The target is an anti-sigma factor antagonist from Streptomycetaceae.

Target sequence: MFSDTDSITLTDVVQTQGCAMLRVAGKLDVSTEQQLQEHAGTLVDAGHHHLVLDLTALAFCDSRGLNCLLSLNWLCQRFNGELLLAAVGNRVLQMLALTGTQHVFRCYPTPGAALAAVPPEHRPVWPPTG

Starting nanobody, numbered sequentially along the chain: QVQLQESGGGLVQAGGSLRLSCTTSGFTFGTYSISWFRQAPGEEREFVGAIYISVSLIDYADSVKGRFTISRDNAKNTFYLQMNSLKTEDTAVYYCAKSRYYPPWGAIEYIDYWGQGTQVTVSS

All structures and binding effects here are computed predictions that would need experiments to confirm.

## Trial 1: W105→P

With W105→P in CDR3, the binder's predicted affinity climbed. Tryptophan had only grazed target R78, whereas proline rested against target W74. Proline rings often sit well on aromatic faces, which may have outweighed the contacts lost by binder Y32 and Y101. This became the best design so far.

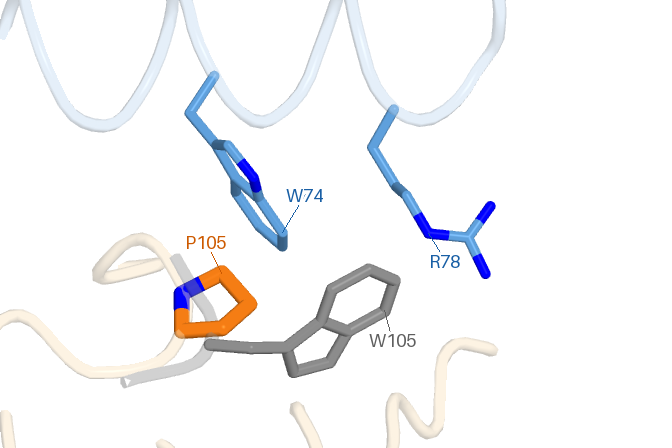
W105→P beside target W74 and R78, with the old side chain gray, the new one orange and target residues blue. Throughout, dashed lines are the polar contacts of just the one model drawn; the text counts only contacts that most of the models share.

## Trial 2: L57→I + Y110→F

This trial evaluated L57→I + Y110→F, which was predicted to bind far more weakly than the best design so far. In CDR2, L57 had lain against target W74 and R78, while Y110 in CDR3 had hydrogen-bonded to the backbone of target N67. The variant could not be placed reliably on the target, so there were no new contacts to explain the drop.

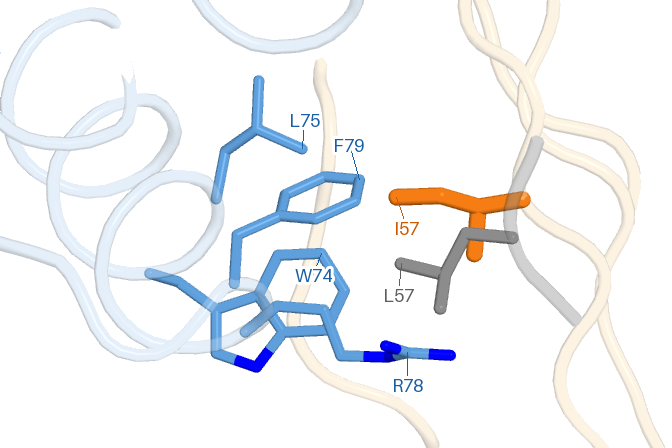
L57→I with target W74, L75, R78 and F79.

## Trial 3: P104→D + Y110→S

Against the target, P104→D + Y110→S made for a far worse predicted binder. The two CDR3 rings had touched target W74 and N67, respectively, and no dependable binding arrangement emerged without them. A charged aspartate and a short serine were plausibly poor replacements for that packing.

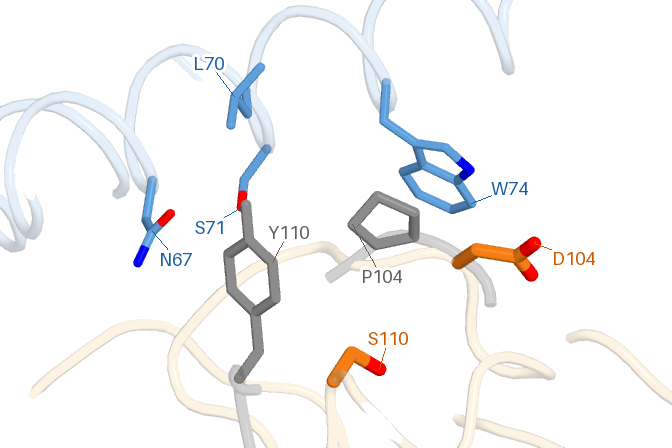
P104→D + Y110→S with target N67, L70, S71 and W74.

## Trial 4: F29→H + Y101→K

Where F29→H + Y101→K was made, modelled affinity slipped. In CDR3, Y101 had hydrogen-bonded to target E33 and R64 and packed against E33 and Q37. Lysine formed a salt bridge with E33, but gave up the packing and brought positive charge near R64, probably a poor trade. In CDR1, position 29 lost its faint touch on target Q34.

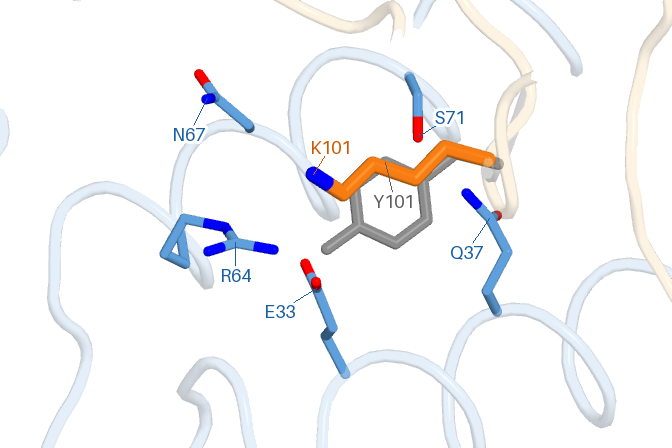
Y101→K with target E33, Q37 and R64.

## Trial 5: Y102→W + P103→F

Next came Y102→W + P103→F in CDR3, predicted to bind far more strongly than the best design so far. Tryptophan kept tyrosine's contacts with target Q37, G41, W74 and L75, along with its backbone hydrogen bond to S71. Proline had only skimmed the surface, but phenylalanine settled against target N67, L70 and S71. Covering more of that helix may have helped, though neither substitution was tested alone. Both were carried forward.

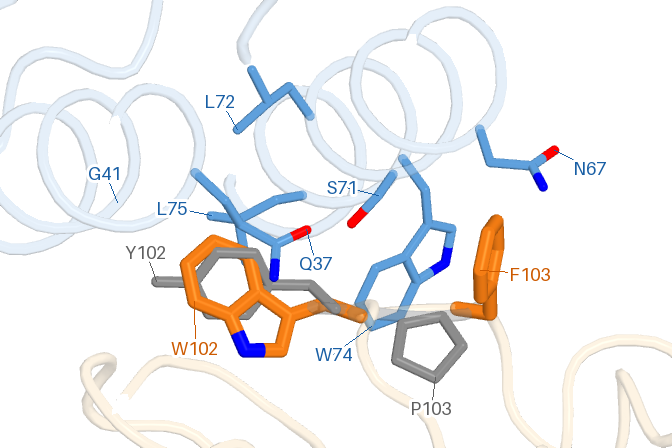
Y102→W + P103→F with target Q37, N67, S71, W74 and L75.

## Trial 6: R100→H + Y101→R

The CDR3 pair R100→H + Y101→R made for a far worse binder in the predictions. The salt bridge to target E33 passed from position 100 to 101, leaving a positive charge still near target R64. Arginine lacked tyrosine's packing against target E33 and C68, and binder F103 lost touch with target N67 and S71, suggesting a looser fit along the loop.

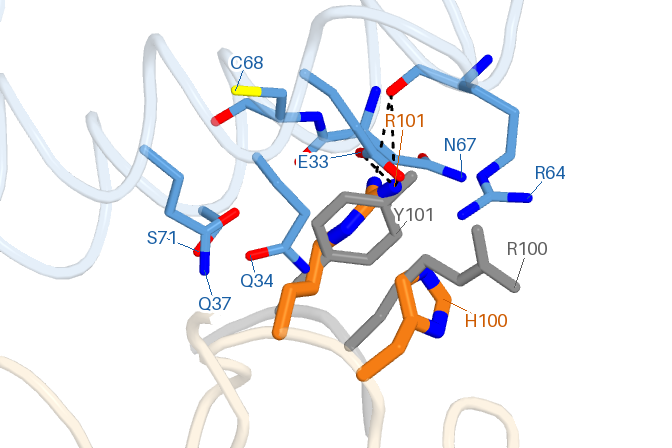
R100→H + Y101→R with target E33, Q34, R64 and N67.

## Trial 7: W102→I + Y110→H

With W102→I + Y110→H, computed affinity fell sharply. Isoleucine still reached target W74 and L75 but no longer packed against Q37 and G41, and binder T31 lost hydrogen bonds to target Q34 and Q37. Spanning both helices may take an aromatic ring. Position 110 made only glancing contact before and after, although its substitution could also have contributed.

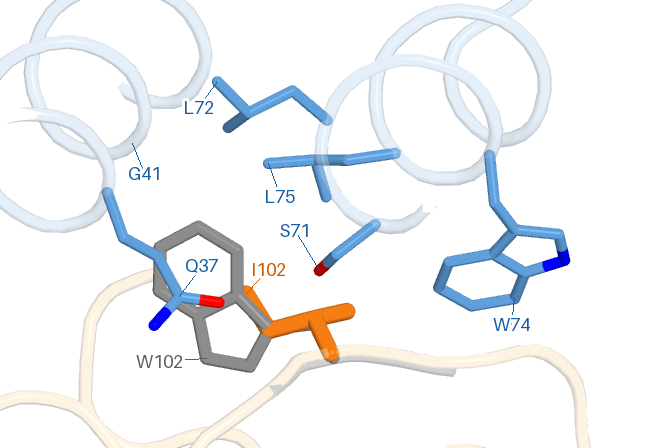
W102→I with target Q37, G41, W74 and L75.

## Trial 8: Y101→F

Evaluated alone, Y101→F was predicted to bind more weakly than the best design so far. The ring still packed broadly, but removing its hydroxyl cost the hydrogen bonds to target E33 and the backbone of R64. Binder V55 and R100 also lost contacts. This polar patch appeared to reward a ring that could hydrogen-bond as well as fill space.

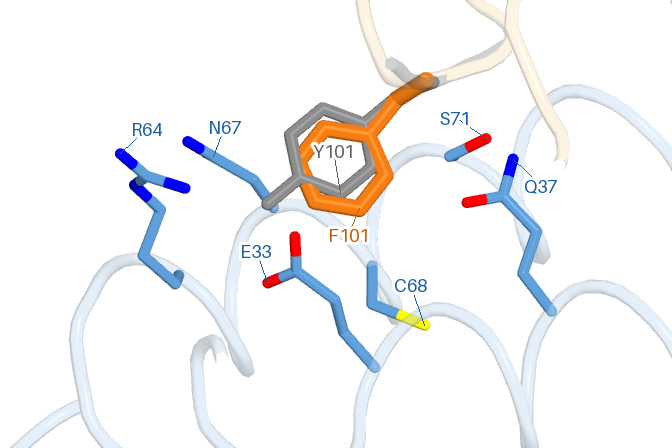
Y101→F with target E33, R64, N67 and C68.

## Trial 9: S56→R + W102→F

Against the target, S56→R + W102→F left predicted binding about unchanged. In CDR2, arginine replaced serine's side-chain hydrogen bond to target D45 with a salt bridge and kept the backbone bond. Phenylalanine retained tryptophan's partners and added target L72, suggesting that a smaller aromatic could serve. Neither substitution was kept.

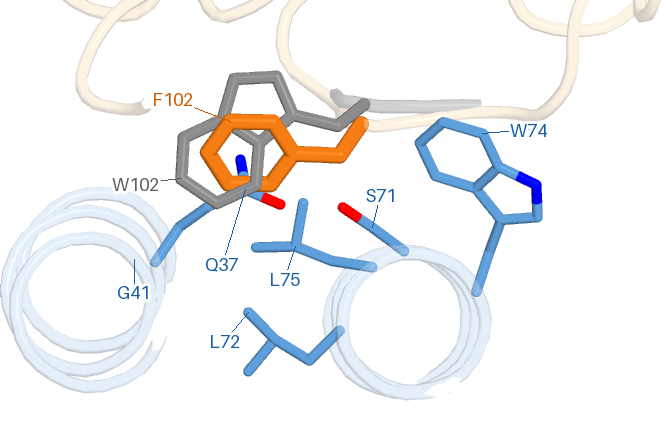
W102→F with target Q37, G41, L72, W74 and L75.

## Trial 10: G30→D + T31→D

Where G30→D + T31→D was made in CDR1, expected affinity was roughly preserved. Position 31 lost its hold on target Q34, Q37 and E38. However, binder D30 now leaned on Q34 and binder Y32 picked up Q37 and E38, so neighbours apparently compensated. The best design so far stayed in place.

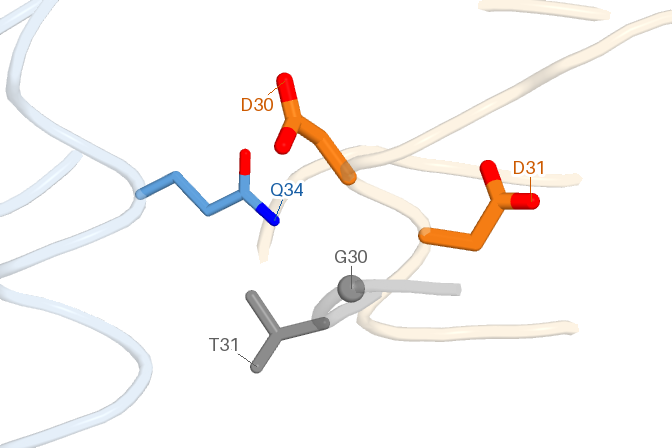
G30→D + T31→D near target Q34, with the old binder laid onto the new pose.

## Trial 11: I53→L + P105→G

This trial evaluated I53→L + P105→G, which was predicted to bind more strongly than the best design so far. Position 53 in CDR2 had no lasting target contact either way, and glycine gave up proline's contact with target W74. Meanwhile, binder F29 and Y32 took over from T31 along target Q34, Q37 and E38. The contacts did not clearly explain the gain. Both substitutions went forward.

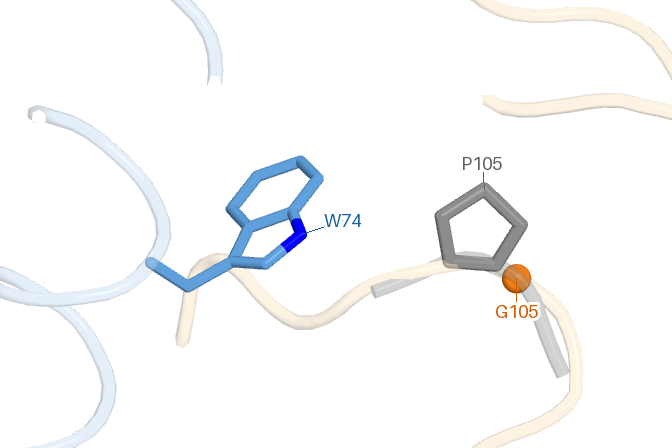
P105→G beside target W74.

## Trial 12: S54→G + F103→P

S54→G + F103→P made for a worse predicted binder. In CDR2, glycine removed serine's hydrogen bond to target E38. Phenylalanine had covered target L70 and S71, whereas proline merely brushed S71 and W74, and CDR1 switched back to using T31. This trial alone could not say which change mattered.

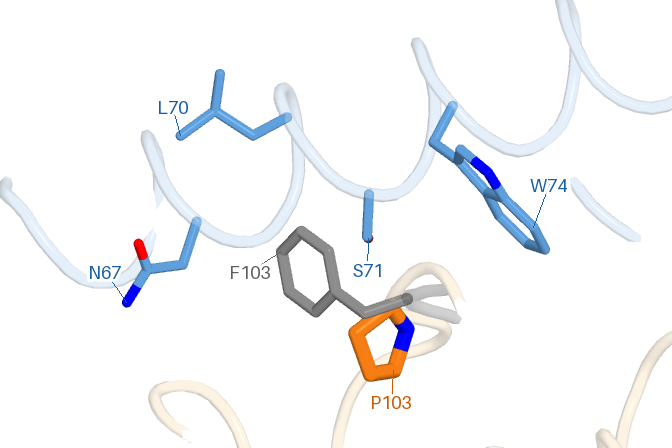
F103→P with target N67, L70, S71 and W74.

## Trial 13: L53→I + S54→G

With L53→I + S54→G, modelled affinity rose, and both were kept. The restored isoleucine stayed off the target, while glycine again lost the bond to target E38. Binder T31 regained hydrogen bonds to target Q34 and Q37 as binder Y32 let go. These exchanges offered no obvious reason for the gain, but they pointed to F103→P as the likelier cause of the previous trial's decline.

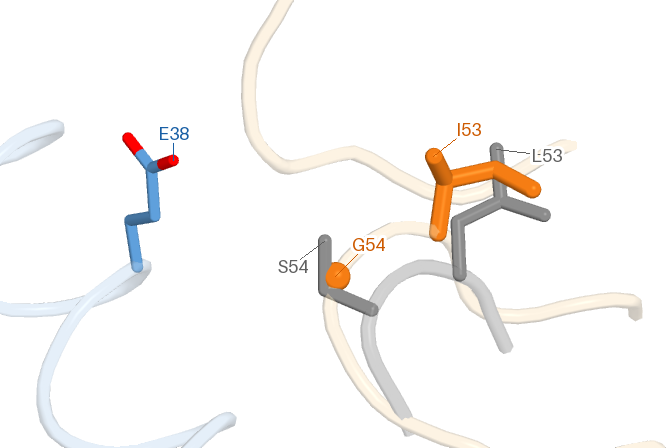
L53→I + S54→G near target E38.

## Trial 14: L57→M + Y110→F

On evaluation, L57→M + Y110→F was predicted to bind far more weakly than the best design so far. Methionine kept leucine's contacts with target W74, R78 and F79 and added L75, while position 110 still met target N67. The contacts left the drop unexplained. Methionine's flexibility and the missing tyrosine hydroxyl were both possible costs.

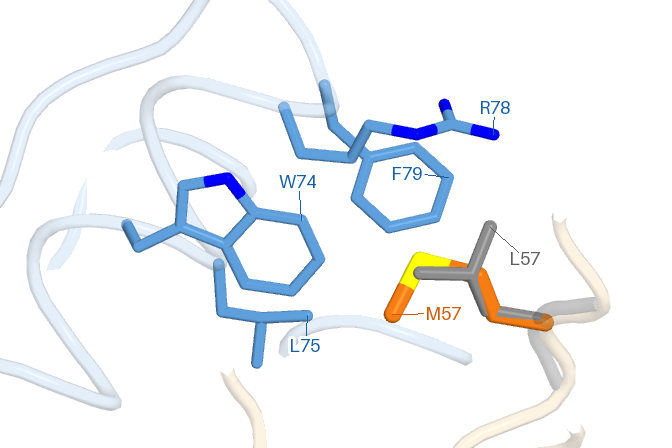
L57→M with target W74, L75, R78 and F79.

## Trial 15: L57→V

By itself, L57→V made for a worse binder in the computation. Leucine had reached target W74, R78 and F79, but valine touched only F79. The shorter side chain probably covered too little of this largely hydrophobic patch, despite new contacts from binder V55 and F103.

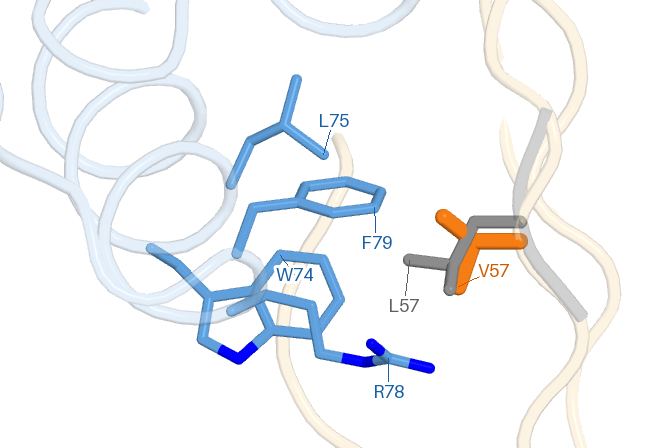
L57→V with target W74, L75, R78 and F79.

## Trial 16: W102→Y + P104→G

Where W102→Y + P104→G was made, predicted affinity held about steady. Tyrosine kept target Q37, S71, W74 and L75 but lost G41 and L72, and glycine retained little of proline's contact with W74. Binder V55 gained packing against target G41 and D45, perhaps offsetting those losses. The pair was not adopted.

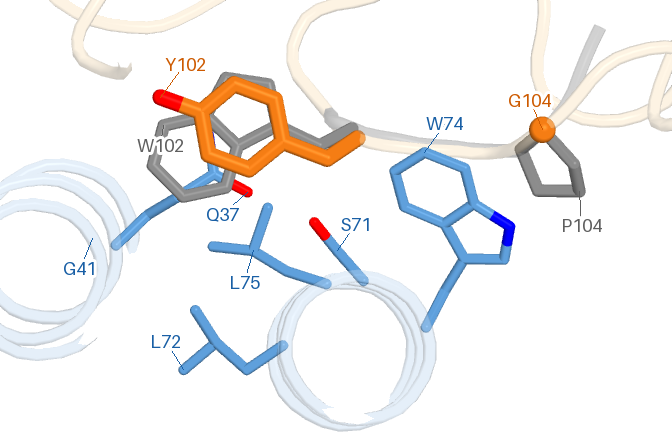
W102→Y + P104→G with target Q37, G41, L72, W74 and L75.

## Trial 17: V55→H + F103→Y

Next came V55→H + F103→Y, expected to bind far more weakly than the best design so far. In CDR2, valine had touched only target L75, while histidine also met G41, V44, D45 and F79. However, binder S56 lost its backbone hydrogen bond to D45. Tyrosine at 103 left target L70 and S71, and binder Y110 lost its packing against target N67. Either bulkier, more polar side chain may have disturbed the fit.

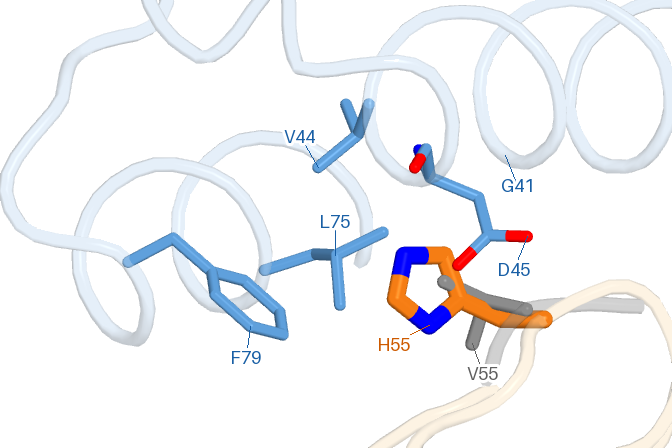
V55→H with target G41, V44, D45, L75 and F79.

## Trial 18: G54→L + Y101→T

Against the target, G54→L + Y101→T made for a far worse predicted binder. Leucine reached target E38, where glycine had only grazed G41 and T42. Threonine hydrogen-bonded to target Q37 and S71 but lost tyrosine's packing and its bonds to E33 and R64. Binder L57, R100 and W102 also shed contacts. Losing the tyrosine was a plausible cause, consistent with the other variants at 101.

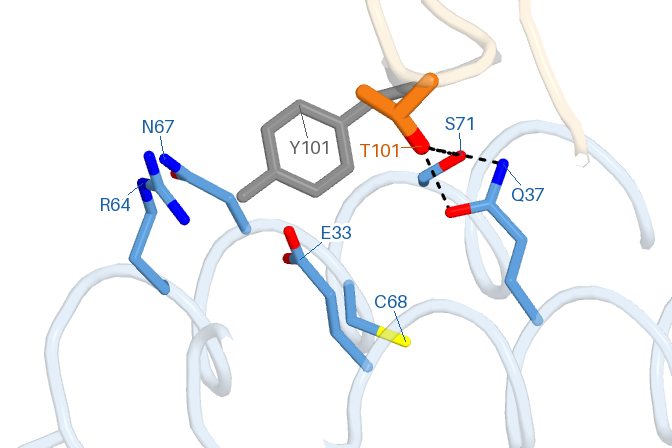
Y101→T with target E33, Q37, R64 and S71.

## The best design and what the target wants

The best design overall came from trial 13. It differed from the start by S54→G + Y102→W + P103→F + W105→G and was predicted to bind far more strongly, with a confidently modelled interface.

Final sequence: QVQLQESGGGLVQAGGSLRLSCTTSGFTFGTYSISWFRQAPGEEREFVGAIYIGVSLIDYADSVKGRFTISRDNAKNTFYLQMNSLKTEDTAVYYCAKSRYWFPGGAIEYIDYWGQGTQVTVSS

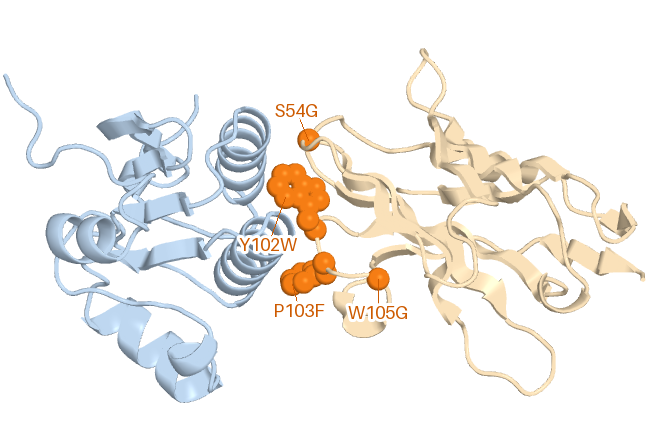
The final complex, with the target pale blue, the binder pale orange and side chains that differ from the start as orange spheres.

The predictions favored an aromatic stretch of CDR3 laid across the target's helices. Binder position 101 did best with tyrosine, whose ring packed while its hydroxyl reached target E33 and R64. Position 102 suited an aromatic spanning target Q37 to W74 and L75, with tryptophan, phenylalanine and tyrosine faring similarly in paired substitutions. Position 103 favored phenylalanine against target L70 and S71. At 105, the better designs carried proline or glycine in place of tryptophan.

Around that core, the predictions favored binder L57 against target W74, R78 and F79, in an interface that also paired binder S56 with target D45 and binder D59 with target R78. CDR1 appeared more adaptable, with neighbouring residues trading contacts.

The predictions argued against shortening binder L57, removing the Y101 hydroxyl, or putting a positive charge at 101, close to target R64. They also suggested keeping binder Y110, since every variant that changed it fared far worse, although always alongside another substitution.